Side-chain preferences of a minibinder against 4-carboxymuconolactone decarboxylase

Target, 4-carboxymuconolactone decarboxylase from Actinomycetota: MDGPVMRLPPLDESDLSEEQEALRRSVVGTRTGLGEDVWQRGPFGVWQHAAGVGQPSCDLGAAVRFGTQIPGDLREAAICTVGAFYKSKFEFAAHKAIGIAEGLSSAALDRLAKGESPGWTEGLDAVHRYTISLLEQHMVTEELHSEIVALLGHRGAVELVTTIGYYSLISLTLNAFDVQLPTDMTDPWPMR

Starting binder, 63 residues: SLADHLLRQLYKFRKDNKITDPQEVVERFIAKVRAGEAGEYGVSPSDIPMLKKTSEFFLLFAN

Predicted starting complex, target first:
Amino acid sequence: MDGPVMRLPPLDESDLSEEQEALRRSVVGTRTGLGEDVWQRGPFGVWQHAAGVGQPSCDLGAAVRFGTQIPGDLREAAICTVGAFYKSKFEFAAHKAIGIAEGLSSAALDRLAKGESPGWTEGLDAVHRYTISLLEQHMVTEELHSEIVALLGHRGAVELVTTIGYYSLISLTLNAFDVQLPTDMTDPWPMR
Amino acid sequence: SLADHLLRQLYKFRKDNKITDPQEVVERFIAKVRAGEAGEYGVSPSDIPMLKKTSEFFLLFAN
């Protein structure tokens, strides 16, 4: 409430262009049950400044969040790995909480934030290695590909890659515009 | 931190009760805390001011 929540000026609903108003309505309408100011918050607040890229970004987000078959713990392991890789405090705070609710260990996620091995096994380990390989090596080996296909199927592998890419977009967006955490939430990377 | 704990408990409460509407999660959890019935979540009525703040962040991400 008290200071700038991102490195962008606030928008007044009455000053929105036609394209911006359409995005505002889309965000509010597709995220029913959220606060009426959702169009100004988080990544949605950033995208509101550039509705032409904002609308497709929101559509992709909905597909990634609600249209995949990936088990919740595997999905959150990938997302938290991306958030830790980019040191995105906003994304990591949310997805650590979601990940714990999906069964991930808080201690494992804390190690991940420190750049340490989370100590995951089986499917969680495979997803973590796959995500890191894409982010750091910019490719995956045939062996890693086969592990993920065995775990998730071909559809799930494509969904996983899309999830990793989407949350990379989110991390860069949140970092570039310095989207702030609410007060009192932990920022694992306060000096960056 | 308390905020980190409260965020986790909102998601746990959602999952425990299979609630799809994030506003319902917030409303029901605050009511449970206010009634002194959220001990299993480690949350007491004195946490309500922070819980209200944390719920705003929760509503941004919970679908």

The site centres on a largely nonpolar helical surface of the target, formed by F90, A94, A97, I98 and I100. Target loops around G33 and L34 and from L181 to T186 flank it. The binder meets this site mainly with helices 1 and 4. All structures and effects on binding described here come from computational prediction, and none was measured in a laboratory.

Each variant makes one mutation in the best design so far, which is initially the starting binder.

1. Q: Binder Q23, in helix 2, rests against target G33. What does Q23S do?

A: Predicted binding is essentially unchanged, and Q23 stays. Serine still touches G33, so this contact seems not to need a long side chain. Elsewhere, binder D4 picks up target M185, and binder N63 shifts from target F66 to R31.

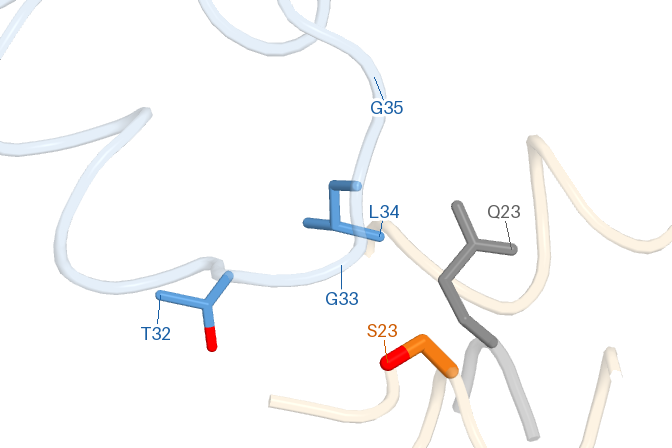
Q23S near target T32, G33 and L34, with the old side chain gray, the new one orange and target residues blue. In every panel, a dashed line is a polar contact in that particular model; the text follows the consensus of the predictions, so the two can differ.

2. Q: Binder M50, in helix 4, lies against target D184. How does M50Y fare?

A: The variant is predicted to bind about as well, and M50 is retained. Tyrosine makes no consistent contact with the target, which suggests that the methionine's contact with D184 contributes little.

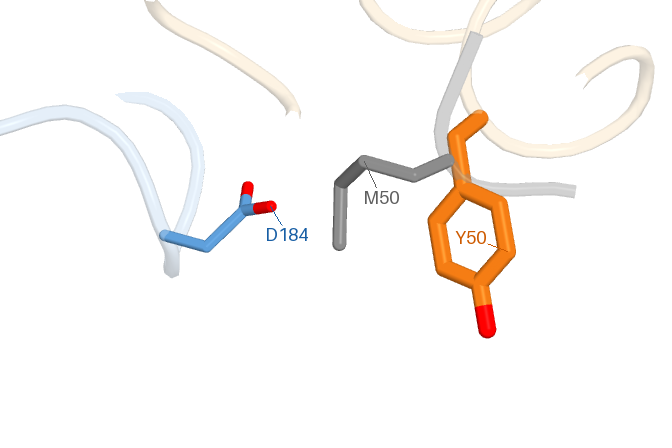
M50Y beside target D184.

3. Q: Binder Q23 touches target G33 with a neutral side chain. What happens when Q23E makes it acidic?

A: The model finds little difference, so the starting design stands. Glutamate keeps the G33 contact, while binder L60 gains one with target L34. Position 23 appears to tolerate a negative charge as well as a shorter side chain.

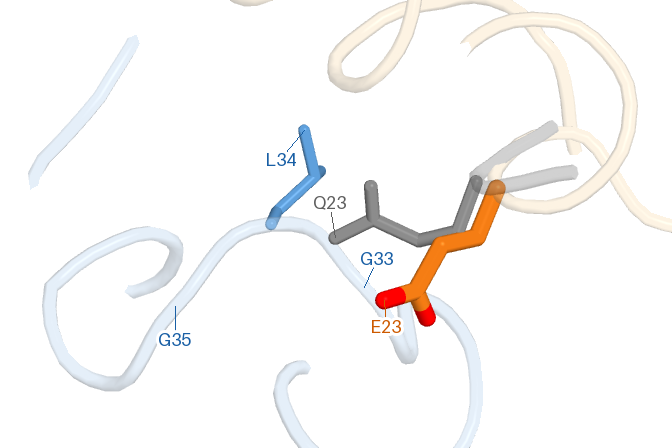
Q23E near target G33, L34 and G35.

4. Q: Binder D21 sits in a loop and only grazes target G33. What is the effect of D21N?

A: Predicted binding stays about level, and the mutation is not kept. Asparagine has no lasting contact with the target. Removing the charge probably matters little at the very edge of the site.

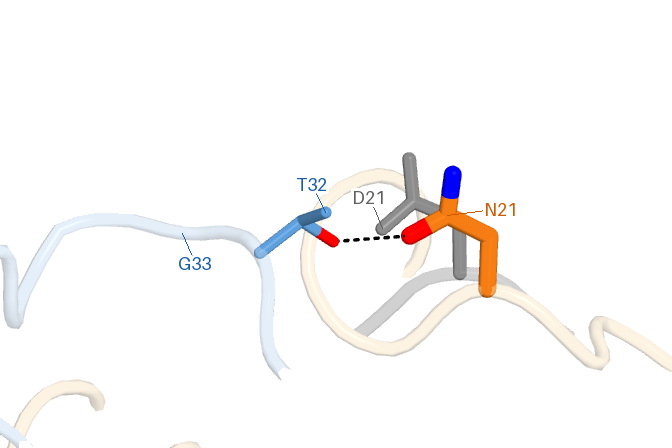
D21N near target T32 and G33.

5. Q: Binder D4, in helix 1, sits against target T186 and hydrogen bonds to both its backbone and its side chain. What follows from D4A?

A: This variant is predicted to bind worse, so D4 remains. The model cannot place the binder with confidence, leaving no new contacts to interpret. Alanine's methyl group cannot accept hydrogen bonds, and losing the link to T186 is the likely cost.

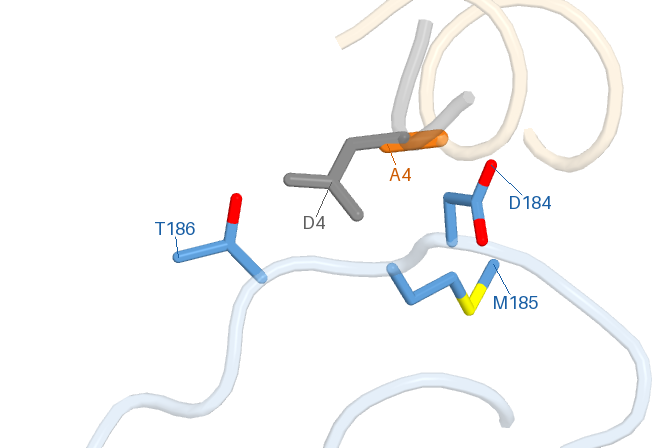
D4A with target D184, M185 and T186.

6. Q: Binder Y11, in helix 1, lies on target A97 and I98. How does Y11F compare?

A: Predicted binding is greatly improved, and this becomes the best design so far. Phenylalanine covers the same residues, plausibly without the cost of bringing a hydroxyl group to a nonpolar patch. Among the shifts elsewhere, binder L60 reaches target V38 and binder N63 hydrogen bonds to target R31.

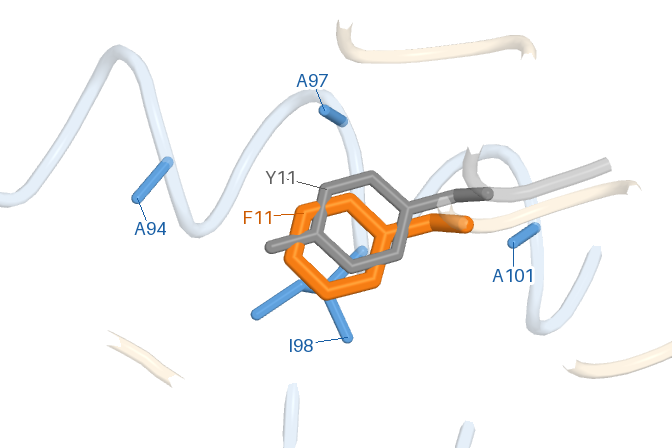
Y11F with target A94, A97, I98 and A101.

7. Q: Binder F11 now covers target A97 and I98. What does F11N do?

A: By the model, the variant is less likely to bind, and F11 is kept. Asparagine still touches both residues, but binder F57 loses target L181 and binder L60 loses target V38. Together with the tyrosine result, this suggests that the patch prefers a wholly nonpolar side chain.

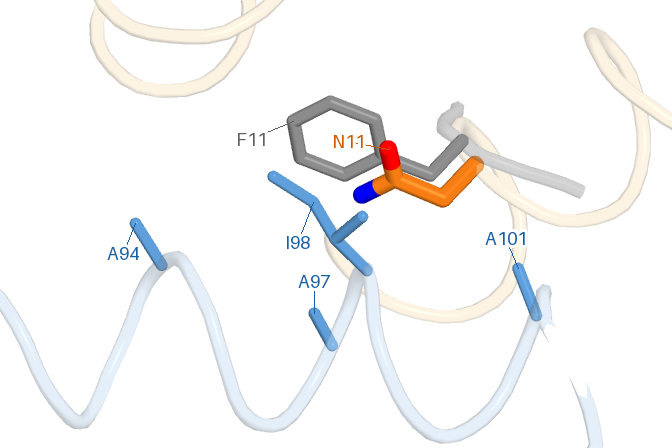
F11N with target A94, A97, I98 and A101.

8. Q: Binder L7, in helix 1, contacts target A97 and M185. What is the result of L7H?

A: Predicted binding is sharply reduced, so L7 stays. No reliable bound arrangement emerges, and any explanation is tentative. A polar, rigid imidazole ring may be a poor substitute for leucine between these nonpolar side chains.

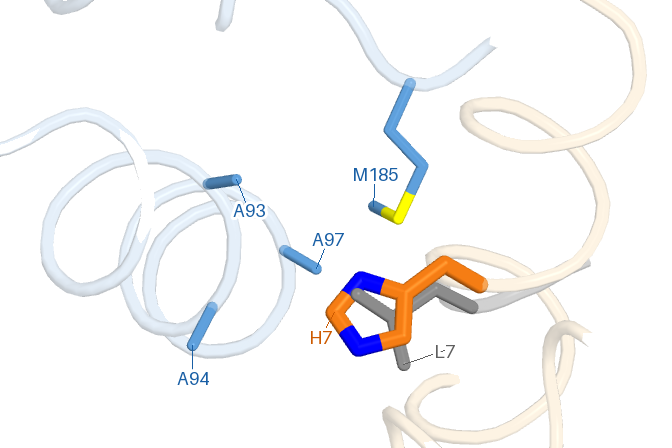
L7H among target A93, A94, A97 and M185.

9. Q: Binder K52, in helix 4, has only a glancing contact with target L34. How does K52L fare?

A: It is predicted to bind much worse, and K52 is retained. Leucine finds no stable partner on the target, and binder N63 loses its hydrogen bond to target R31. These small contact changes do not explain so large a drop.

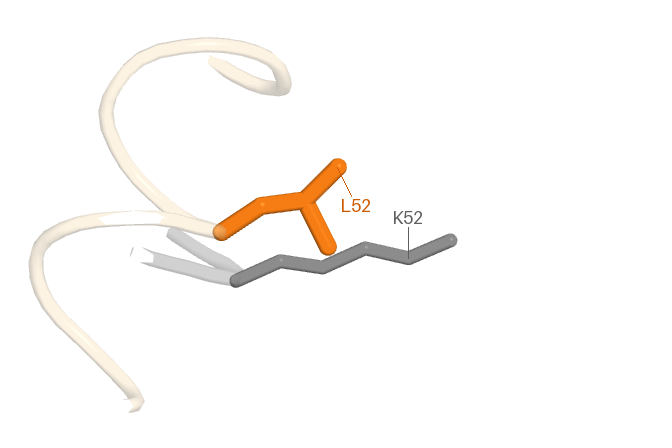
K52L, with no target residue close enough to be drawn.

10. Q: Binder A3, early in helix 1, sits against target D184 and M185. What happens with A3N?

A: The model makes this variant far less likely to bind, so A3 stays. Asparagine touches the same residues, while the bond from binder N63 to target R31 is again lost. The contacts offer no clear cause, though a larger polar group may fit poorly so close to the target loop.

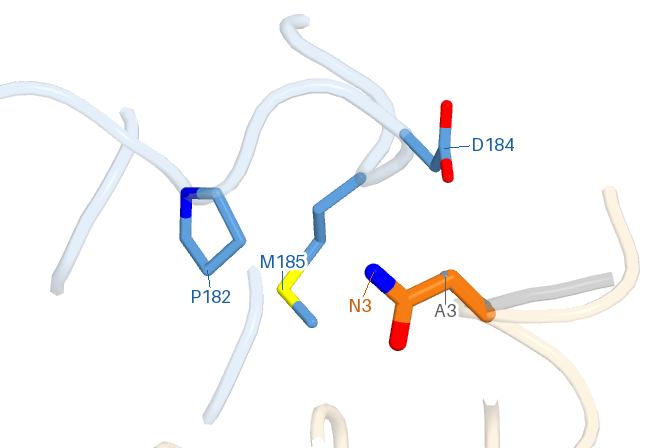
A3N beside target P182, D184 and M185.

11. Q: Binder L60, in helix 4, nestles among target V38, R41, F44 and F90. What does L60V change?

A: Predicted binding is about the same, and L60 remains. The shorter valine no longer reaches V38 but keeps R41, F44 and F90, which suggests that V38 is a dispensable partner.

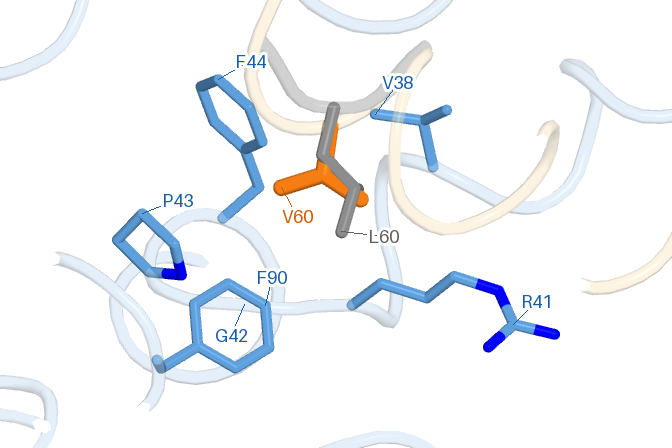
L60V among target V38, R41, F44 and F90.

12. Q: Binder F61, in helix 4, presses on target F90 and A94. How does F61V compare?

A: The variant is predicted to bind better, and V61 joins F11 in the best design so far. Valine keeps both contacts, and its backbone hydrogen bonds to target R65, as that of F61 does in the starting design. A compact nonpolar side chain may simply sit more easily against F90 than a second aromatic ring does.

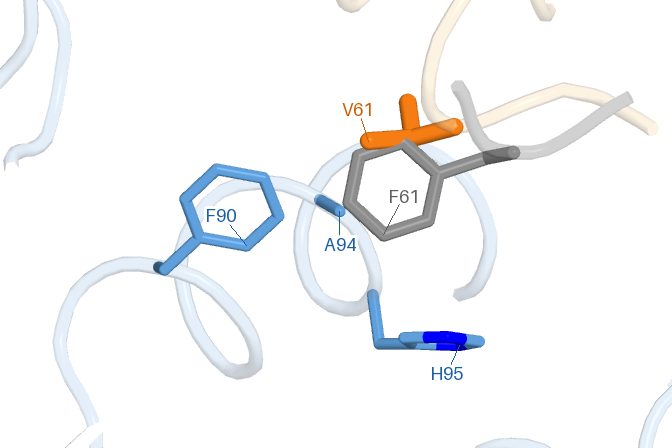
F61V with target F90, A94 and H95.

13. Q: Binder R8, in helix 1, touches target A97 and I100 and lies near target K96. What is the effect of R8V?

A: Predicted binding is improved, and V8 is carried forward with F11 and V61. Valine keeps the contacts with A97 and I100, and binder K12 now meets target A101. A likely reason is that the packing survives while the repulsion between arginine and K96, both positive, disappears.

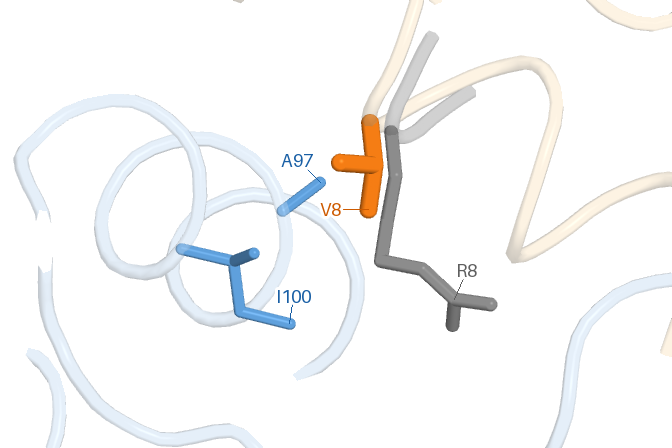
R8V beside target A97 and I100.

14. Q: Binder L59, in helix 4, leans on target G33 and L34. What follows from L59Q?

A: There is no clear change in predicted binding, so L59 stays. Glutamine touches L34 and hydrogen bonds to the backbone of G33. The new bond may only offset the loss of nonpolar surface and the cost of drawing an amide out of water.

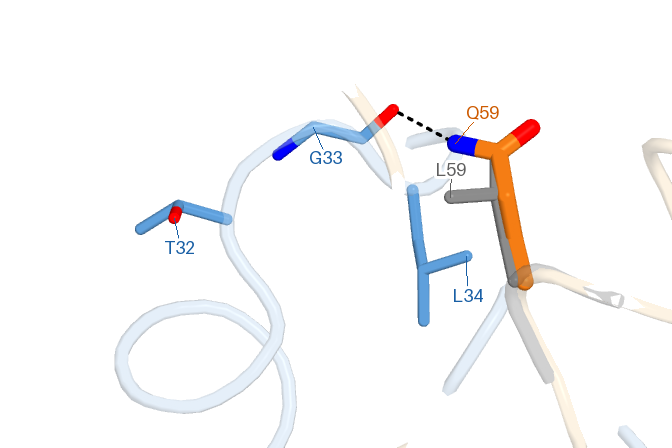
L59Q near target T32, G33 and L34.

15. Q: Binder A31, in helix 2, has no regular contact with the target. What does A31E do?

A: By the model, binding is about as likely as before, and binder A31 is kept. Glutamate does not engage the target either, which probably explains the indifference. Binder L59 loses its contact with target G33 at no evident cost.

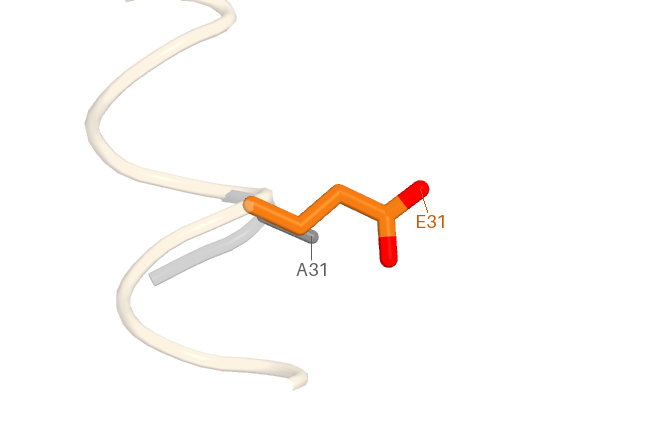
A31E, with no target residue near enough to be shown.

16. Q: In the best design so far, binder Q23 touches target T32 and G33 and hydrogen bonds to the G33 backbone. How does Q23E fare in this setting?

A: Predicted binding is again about unchanged, and Q23 remains. Glutamate instead touches target R31 and bonds to the T32 backbone, while binder L59 loses target G33. The loop seems to offer alternative contacts of similar worth.

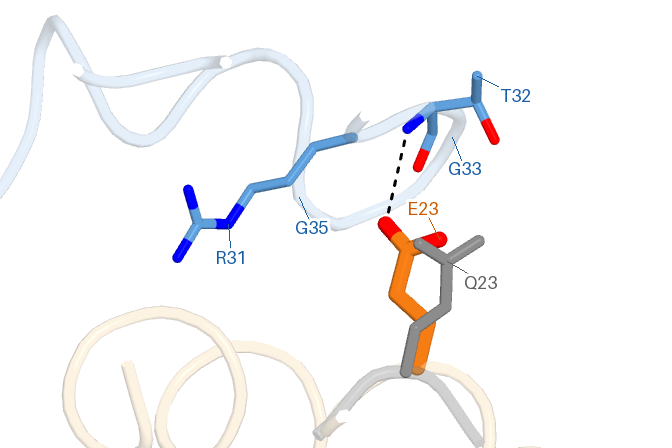
Q23E near target R31, T32, G33 and G35.

17. Q: Binder V8 rests on target A97 and I100. What happens with V8T?

A: The variant is predicted to bind about equally well, so V8 stays. Threonine has a similar branched shape and keeps both contacts. This fits the idea that the position benefits from a small, uncharged side chain, which need not be strictly nonpolar.

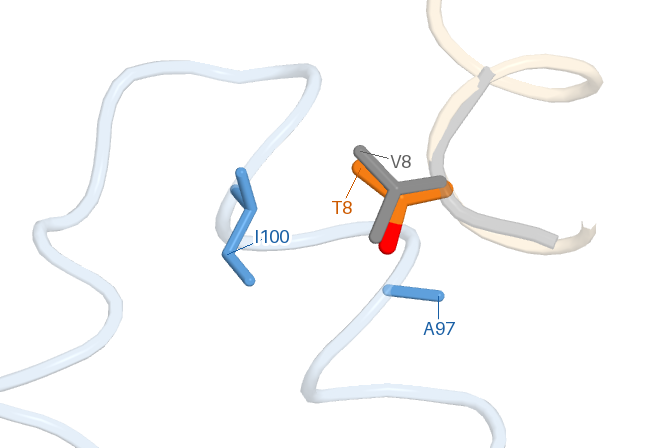
V8T beside target A97 and I100.

18. Q: Binder L7 still bridges target A97 and M185. What is the result of L7F?

A: Predicted binding is reduced, and L7 is retained. Phenylalanine keeps both partners and adds target A94, and the backbone of binder V61 bonds to target R65. However, binder F57 loses A94 and V61 loses target F90, so the ring may crowd helix 4. Given the histidine result, rings seem to suit this position less well than leucine.

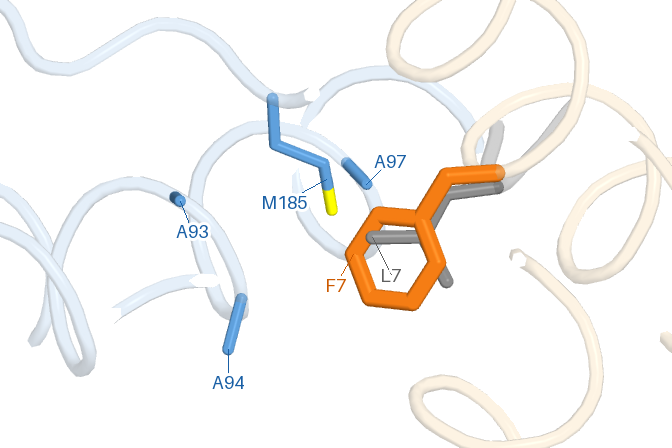
L7F among target A93, A94, A97 and M185.

The best design overall carries R8V, Y11F and F61V. It is predicted to bind far better than the starting binder, and its interface is modelled with confidence.

Its sequence: SLADHLLVQLFKFRKDNKITDPQEVVERFIAKVRAGEAGEYGVSPSDIPMLKKTSEFFLLVAN

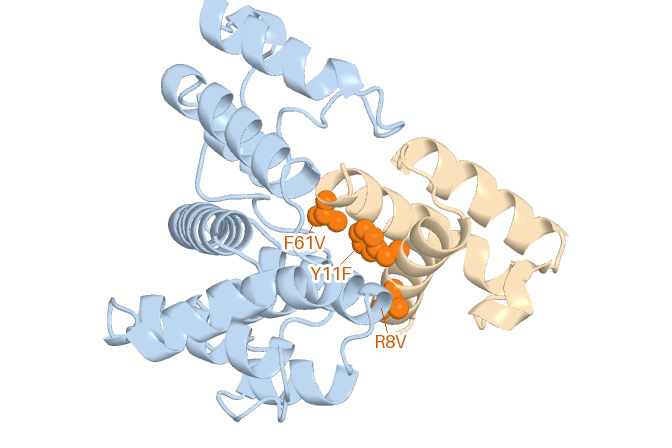
The whole final complex, with the target pale blue, the binder pale orange and the side chains that differ from the start as orange spheres.

The predictions favor a binder that covers the target's nonpolar helical surface with side chains of well-matched size. On helix 1, that means leucine at 7 against target A97 and M185, valine or threonine at 8 against target A97 and I100, and phenylalanine at 11 against target A97 and I98. On helix 4, it means leucine or valine at 60 against target R41, F44 and F90, and valine at 61 against target F90 and A94. Binder F57 spans target F90, A94, L181, P182 and M185, although no variant tests it.

Around this core, the predictions favor a small alanine at binder position 3 beside target D184 and an aspartate at 4 to hydrogen bond with target T186. They also favor lysine over leucine at 52, for reasons the contacts leave open. Binder K15 and K53 form modelled salt bridges with target E102 and D184, respectively, but their worth is untested. Binder positions 21, 23, 31, 50 and 59 tolerate the mutations tried. By the model, the things to avoid are a polar group at 11, a ring at 7 or 61, a larger polar side chain at 3, loss of the hydrogen bonds at 4, and a long, positively charged side chain at 8 near target K96.